# Substitutions in a nanobody designed against an Enterococcus faecium protein

The target was a DUF4041 domain-containing protein from Enterococcus faecium.

Target sequence: MLKLKEKEYIIDDAVSVPLILNKREKNNLKKKMLIPFDSEVKGLLNKLTNSNIDSTREKIIKIFDKINNLFKNDNAELRKGLLEFKLQELELHYSYLVKITEEKEQQKAIKE

Starting nanobody (numbered sequentially, not by an antibody scheme): EVQLVESGGGLVQAGGSLRLSCVASGINASLNSMAWYRQPPGNERDWVATIYDDLIIYADSVKGRFTVSRDNAKNTLYLQMNSLEPEDTATYYCWDRPNNIWGQGTLVTVSS

The two are predicted to dock like this:
Amino acid sequence: MLKLKEKEYIIDDAVSVPLILNKREKNNLKKKMLIPFDSEVKGLLNKLTNSNIDSTREKIIKIFDKINNLFKNDNAELRKGLLEFKLQELELHYSYLVKITEEKEQQKAIKE
Amino acid sequence: EVQLVESGGGLVQAGGSLRLSCVASGINASLNSMAWYRQPPGNERDWVATIYDDLIIYADSVKGRFTVSRDNAKNTLYLQMNSLEPEDTATYYCWDRPNNIWGQGTLVTVSS
Repeated sequence: MLKLKEKEYIIDDAVSVPLILNKREKNNLKKKMLIPFDSEVKGLLNKLTNSNIDSTREKIIKIFDKINNLFKNDNAELRKGLLEFKLQELELHYSYLVKITEEKEQQKAIKE
Repeated sequence: EVQLVESGGGLVQAGGSLRLSCVASGINASLNSMAWYRQPPGNERDWVATIYDDLIIYADSVKGRFTVSRDNAKNTLYLQMNSLEPEDTATYYCWDRPNNIWGQGTLVTVSS
């Protein structure tokens, strides 16, 4: 009972779906929304550079909006917490990219 | 139908401050899902900030200098712009994300 409530709470933090739906219907609707969102964000992270962080943030937000618009009539939405999580993931990837760039510049300066 | 009217633009010296207002009106007008954009002269519209409930995301170029806020009683979204630079010169627009409605914009000119 408690673990089932914790799982539903975690799912509710990422995606909101109608309570009237049965378990199979809820899971199917959540997957229909999460898979394309996760896939699009992953593609954007793979294209991340030192110079496109702001456009990447904007694109993640636009994908979030697009999916929520597509599922508006299903009374379903990706939740704010999921957007925050993906934007935090972006910041971590960006910080790593910047750090690698700085290490390459330091190595170049040492060799010269 | 949602209508957005920006105001508060003008001429300001570098280092100065301005506060822009975006007044939303009409059926289903709300300040929960909004964005600020700007269009520098002769350039594309650039993303500035997004607000979604209590989550506010800024472009790196304005982070720490610009602050988004809202007054729900006045149905007004604000953009407080501090430490203005000539590169901030643009027409500033607010955007109602769910309804895809834009204001007509307010011009900000930052002189050196």

All structures and effects described here came from computational prediction, and real binding may differ.

## Mutant 1

T50L + Y52V + L55K + I57R, all in the binder's CDR2, was predicted to be very damaging. In the starting design, Thr50 and Ile57 rested against target Ile61, with Ile57 also reaching Leu87. Binder Tyr52 lay against target Phe64 and Lys80, and binder Leu55 against target Lys80, Leu83 and Glu84. The mutant could not be placed reliably on the target. Putting two positive charges onto this largely hydrophobic helical surface was a plausible cause, though no substitution was isolated. The starting sequence remained the working design.

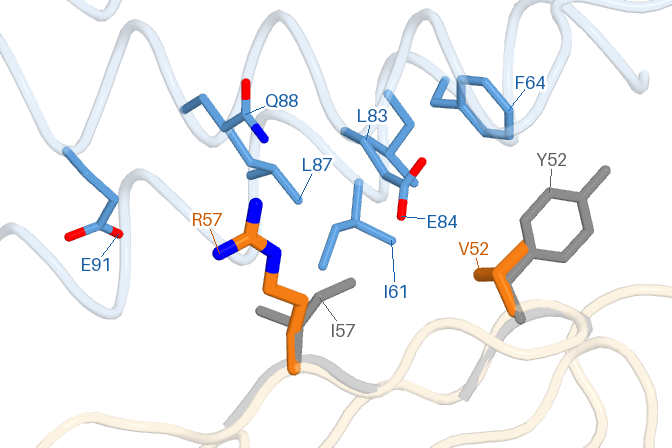
I57R and Y52V overlaid on the earlier pose near target Ile61, Phe64 and Leu87, with old side chains in gray, new ones in orange and target residues in blue. Only one of the repeated predictions is pictured each time, with dashes for its possible hydrogen bonds; the text counts only contacts that most of the models share.

## Mutant 2

T50L + Y52A + L55F + Y58F was expected to reduce affinity sharply. No dependable binding mode emerged, and the set was dropped. Alanine at binder position 52 would leave little to cover target Phe64, while the larger residues at 50 and 55 might crowd the neighboring surface. Binder Tyr58 had only grazed target Arg57, so its hydroxyl seemed a less likely culprit.

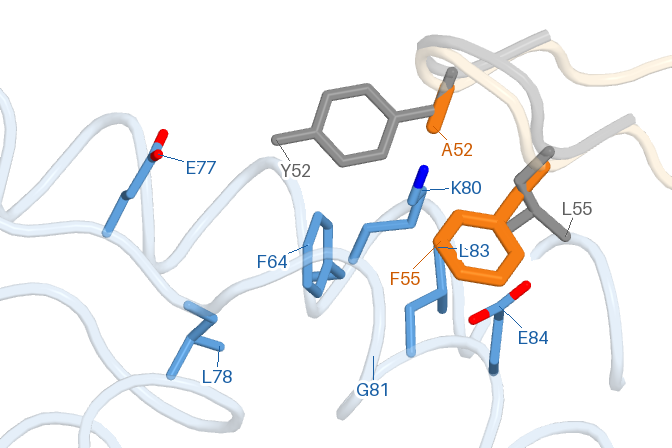
L55F and Y52A overlaid on the earlier pose, with target Phe64, Lys80, Leu83 and Glu84.

## Mutant 3

N28G + Y52L + I57V + N100D was predicted to be helpful, and it became the working design. Binder Leu52 kept the contacts that tyrosine had made with target Phe64 and Lys80, and Val57 still met target Ile61 and Leu87. Both sites thus accepted a smaller hydrophobic side chain. Binder positions 28 in CDR1 and 100 in CDR3 had no consistent contact with the target before or after. With the partners unchanged, the contacts did not explain the gain, and no single substitution could take the credit.

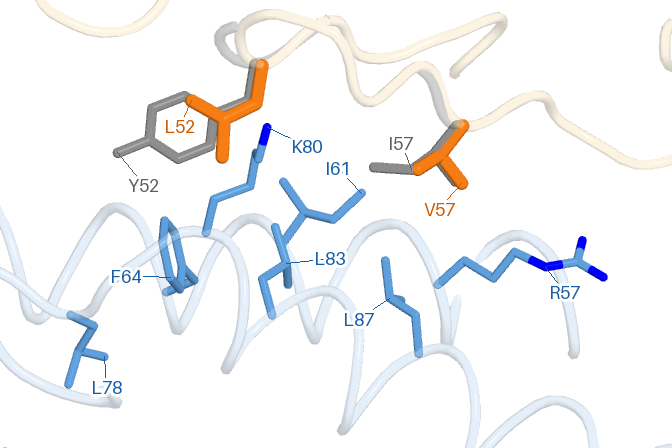
Y52L and I57V, with target Ile61, Phe64, Lys80 and Leu87.

## Mutant 4

A59R + W95L was expected to enhance affinity. Binder Ala59, in CDR2, had simply sat against target Asp54. Arginine preserved that contact and added a salt bridge, its long side chain bringing a positive charge to the carboxylate. Binder position 95, in CDR3, did not engage the target steadily as either tryptophan or leucine. The salt bridge was the most evident explanation, although an indirect effect of W95L could not be excluded. Both substitutions were carried forward.

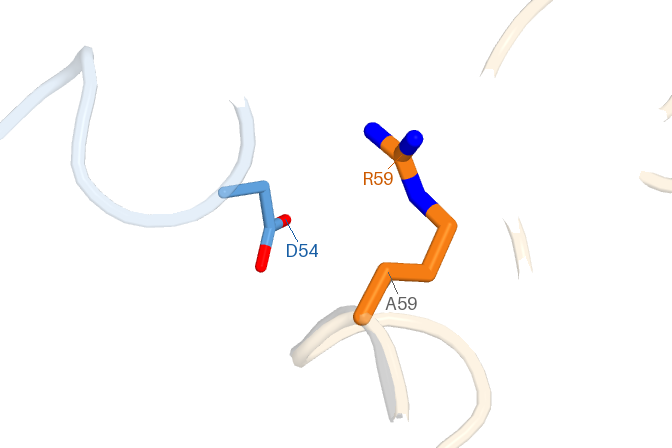
A59R beside target Asp54.

## Mutant 5

D53Y, alone in CDR2, was predicted to be strongly harmful. Binder Asp53 had only brushed target Lys80, whereas the tyrosine settled against it, so closer contact did not mean a better design. The aspartate may have offered a favorable charge near the lysine or helped shape the CDR2 turn, but the contacts alone did not account for the loss. Asp53 was retained.

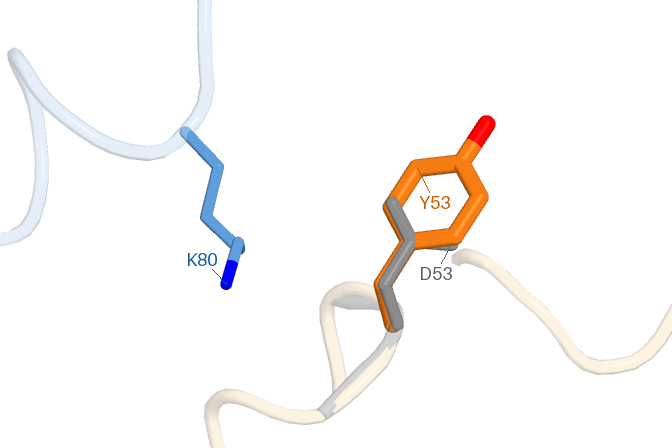
D53Y beside target Lys80.

## Mutant 6

For V57L + Y58W + R59Y + R97K, the prediction was a large loss of affinity. The complex had no well-defined arrangement, and the working design stood. Binder Val57, by now only lightly touching the target, and the equally marginal Tyr58 both gained bulk. Tyrosine at 59 could not reproduce the salt bridge to target Asp54. In CDR3, binder Arg97 had paired with target Asp65, and lysine would keep the charge but with shorter reach and fewer hydrogen-bond donors. Disturbing both salt bridges together may have been costly.

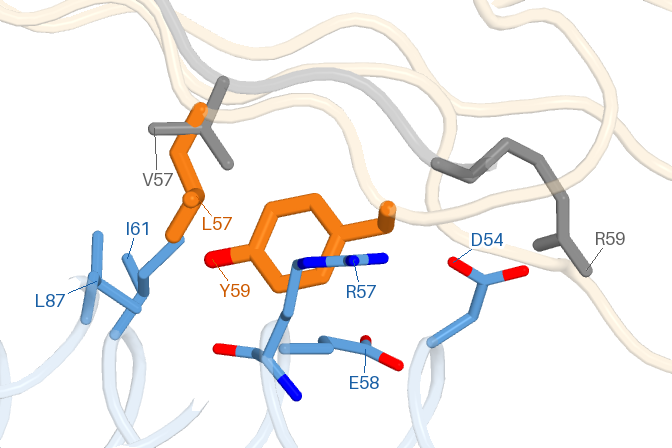
V57L and R59Y overlaid on the earlier pose, with target Asp54, Arg57, Ile61 and Leu87.

## Mutant 7

L52D by itself was predicted to be severely damaging. Binder Leu52 had nestled against target Phe64 and Lys80, and with aspartate there the nanobody found no convincing position. The nearby lysine might have seemed a natural partner for an acid, but much of a lysine side chain is hydrocarbon. Most likely this site needed nonpolar cover, and a carboxylate was expensive to strip of water beside the phenyl ring. Leucine stayed.

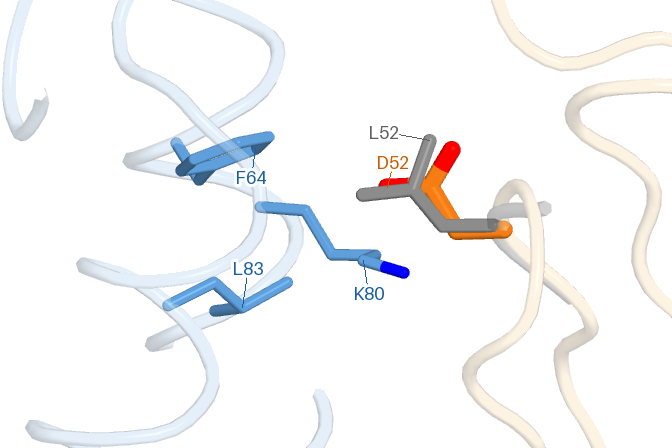
L52D overlaid on the earlier pose, with target Phe64, Lys80 and Leu83.

## Mutant 8

L52Q + L55F + Y58D + R59K was expected to reduce affinity greatly. Its placement was too uncertain to assign new contacts, and it was set aside. The substitutions put a polar amide beside target Phe64, a rigid ring where binder Leu55 had fitted against target Lys80, Leu83 and Glu84, and an acid near target Arg57. They also shortened the binder's basic partner for target Asp54. Any of these could have contributed.

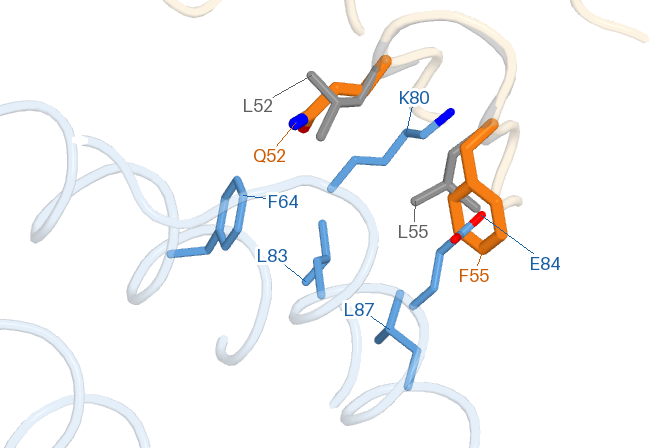
L55F and L52Q overlaid on the earlier pose, with target Phe64, Lys80, Leu83 and Glu84.

## Mutant 9

L52F + D53T + R59S + R97K was predicted to be highly damaging as well. No trustworthy complex resulted, so the working design was unchanged. Phenylalanine kept binder position 52 hydrophobic, and the similar tyrosine had been accommodated there at the start. Suspicion therefore fell more on the charged positions: the binder lost the acid near target Lys80, gave up its salt bridge to target Asp54, and altered the partner of target Asp65.

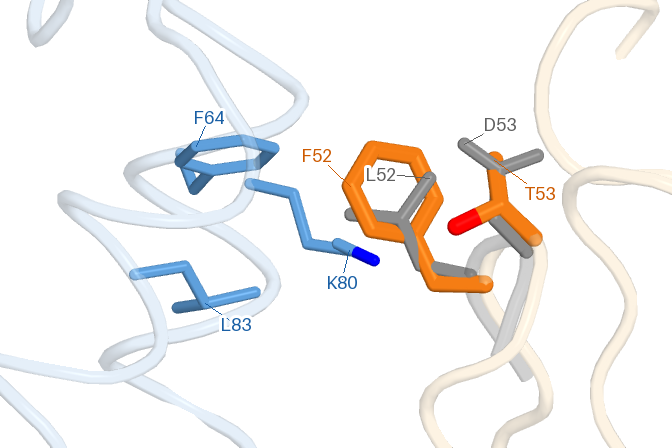
L52F and D53T overlaid on the earlier pose, with target Phe64, Lys80 and Leu83.

## Mutant 10

A steep fall in affinity was expected from L52Y + D54E + L55F + R59A. The binding mode was unresolved, and none of the substitutions was kept. Two of them restored the binder's original Tyr52 and Ala59, giving up the salt bridge to target Asp54. Since those residues had supported an interface at the start, the other two deserved attention. The binder's own Asp54 had formed a salt bridge with target Lys80, which the longer glutamate might have misaligned, and Phe55 added bulk right next to it.

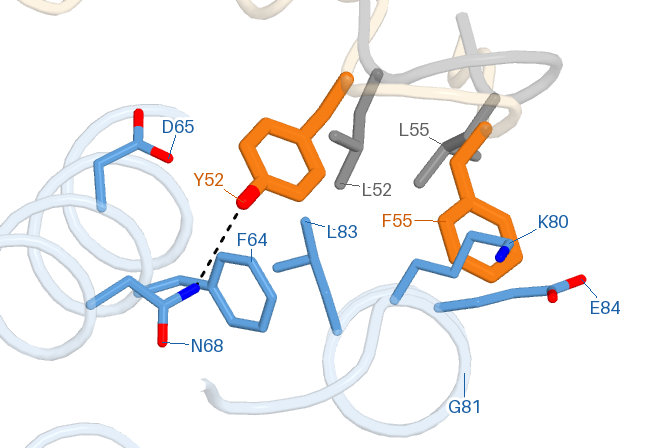
L52Y and L55F, with target Phe64, Lys80, Leu83 and Glu84.

## Mutant 11

The single substitution L52Q was predicted to be very harmful. The leucine's contacts with target Phe64 and Lys80 gave way to an uncertain pose, and the mutant was discarded. This substitution alone could have been enough to explain mutant 8. Because glutamine is neutral and near leucine in size, the result also suggested that polarity, even without charge, was unwelcome at binder position 52.

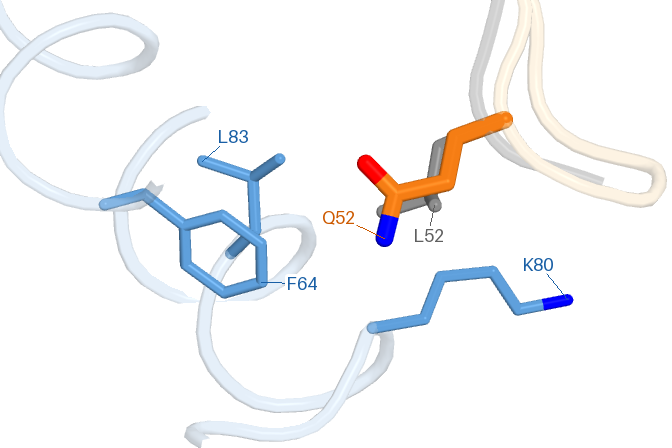
L52Q overlaid on the earlier pose, with target Phe64, Lys80 and Leu83.

## Mutant 12

L52F + V57T + Y58R + R59T was expected to reduce affinity markedly. The nanobody again lacked a credible placement, leaving the working design as it was. Binder Thr57 would bring a hydroxyl near target Ile61 and Leu87, and binder Arg58 a like charge near target Arg57, while Thr59 could not form the salt bridge to target Asp54. As in mutant 9, the effect of Phe52 could not be separated from the rest.

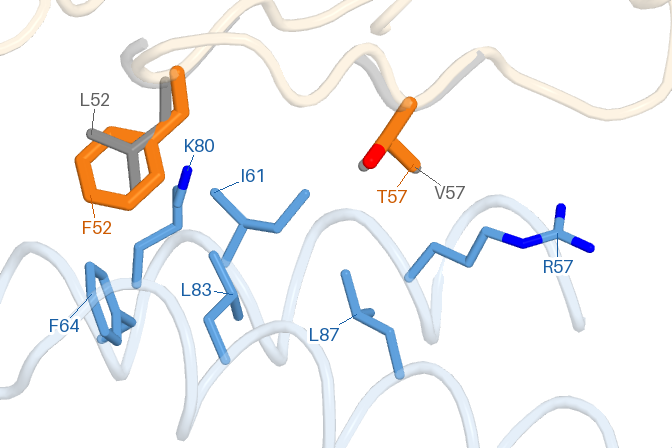
L52F and V57T overlaid on the earlier pose, with target Arg57, Ile61, Phe64 and Leu87.

## Mutant 13

L55Y + R97K was predicted to do substantial damage. Neither binder Leu55's fit against target Lys80, Leu83 and Glu84 nor Arg97's salt bridge to target Asp65 had an identifiable replacement, since the pose was unreliable. The pair was rejected. Every mutant with an aromatic ring at 55 or lysine at 97 had fared badly, but always with other substitutions present, so either could have been responsible here.

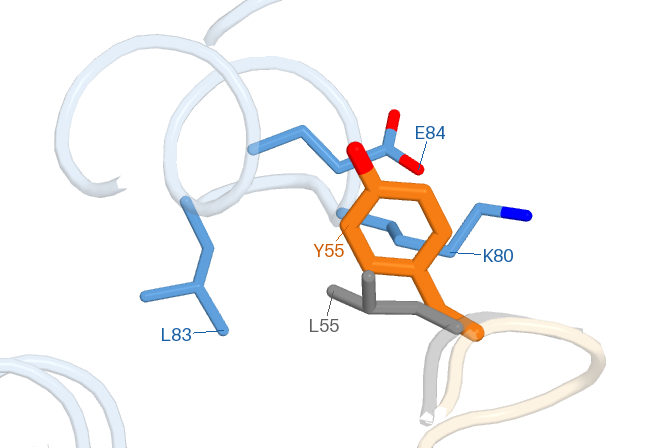
L55Y overlaid on the earlier pose, with target Lys80, Leu83 and Glu84.

## Mutant 14

L31I, in CDR1, was predicted to be advantageous and joined the working design. Neither leucine nor isoleucine at this binder position made a persistent contact with the target, so the interface offered no direct explanation. Isoleucine branches closer to the backbone and might have steadied the loop, though that remained conjecture.

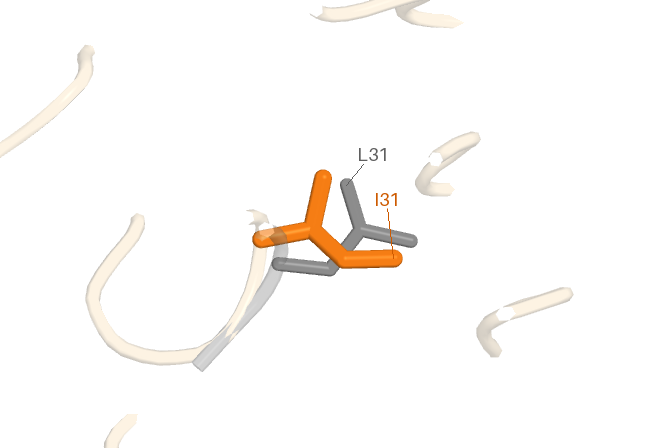
L31I, with no target residue close enough to be drawn.

## Mutant 15

L52E + R59K was expected to reduce affinity drastically. It gave no reliable complex and was not adopted. Glutamate replaced the binder leucine lying against target Phe64 and Lys80, and the result matched those for aspartate and glutamine. Lysine at 59 could in principle still pair with target Asp54, but its effect could not be judged alongside the likely cost of Glu52.

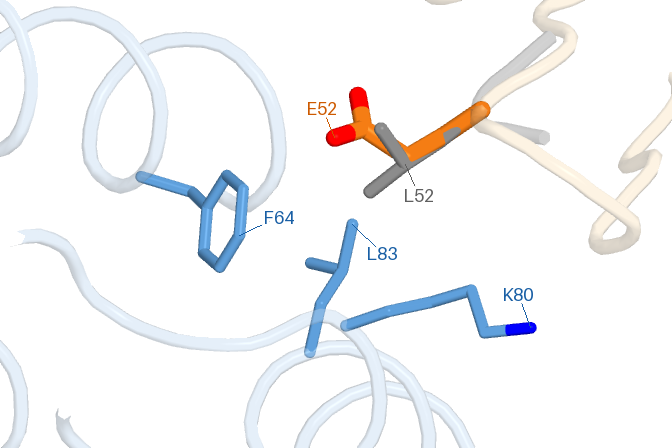
L52E overlaid on the earlier pose, with target Phe64, Lys80 and Leu83.

## Mutant 16

T50L on its own was predicted to be severely harmful. Binder Thr50 had sat against target Ile61, and with leucine the nanobody no longer had a well-determined position. Although leucine is a natural chemical match for isoleucine, it was probably too large here, or lacked the branching or hydroxyl that suited threonine to the site. This substitution may also have contributed to the losses in mutants 1 and 2. Thr50 was kept.

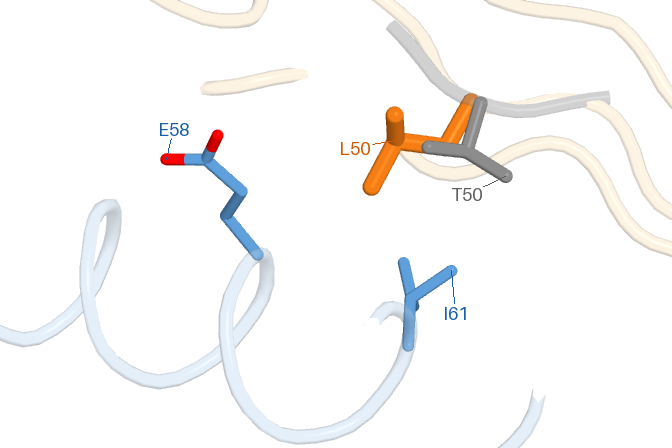
T50L overlaid on the earlier pose, with target Glu58 and Ile61.

## The final design and what the target favored

The best design overall was mutant 14, carrying N28G + L31I + Y52L + I57V + A59R + W95L + N100D. It was predicted to be far better than the starting nanobody, with a confidently modelled interface.

Final sequence: EVQLVESGGGLVQAGGSLRLSCVASGIGASINSMAWYRQPPGNERDWVATILDDLIVYRDSVKGRFTVSRDNAKNTLYLQMNSLEPEDTATYYCLDRPNDIWGQGTLVTVSS

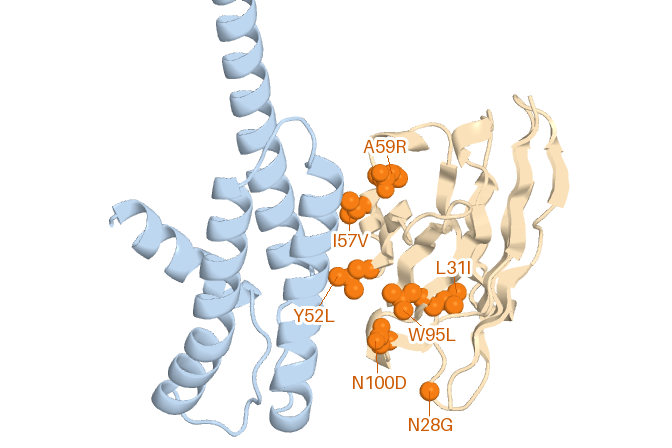
The whole final complex, with the target in pale blue, the binder in pale orange and side chains that differ from the start as orange spheres.

The binder's framework supplied contacts that were never varied. Its Tyr37 hydrogen-bonded to target Glu58, and its Trp47 lay across target Asp54, Arg57 and Glu58. Binder Asp60 made a salt bridge to target Arg57 and a backbone hydrogen bond to target Asp54. Two like-charge approaches persisted: binder Asp60 near target Asp54, and binder Lys63 near target Arg57.

Across the hydrophobic part of the site, the predictions favored modestly sized binder side chains: Thr50 against target Ile61, Leu52 against Phe64 and Lys80, and Leu55 against Lys80, Leu83 and Glu84, with Val57 at the margin. Around these they favored complementary charges, with binder Asp54 paired to target Lys80, binder Arg59 to target Asp54, and binder Arg97 to target Asp65.

The clearest things to avoid, each predicted from a single substitution, were aspartate or glutamine at binder position 52, leucine at 50 and tyrosine at 53. Aromatic or basic residues at 55, and replacements for Asp54, Arg59 or Arg97, were disfavored only in combinations, so those warnings were less certain.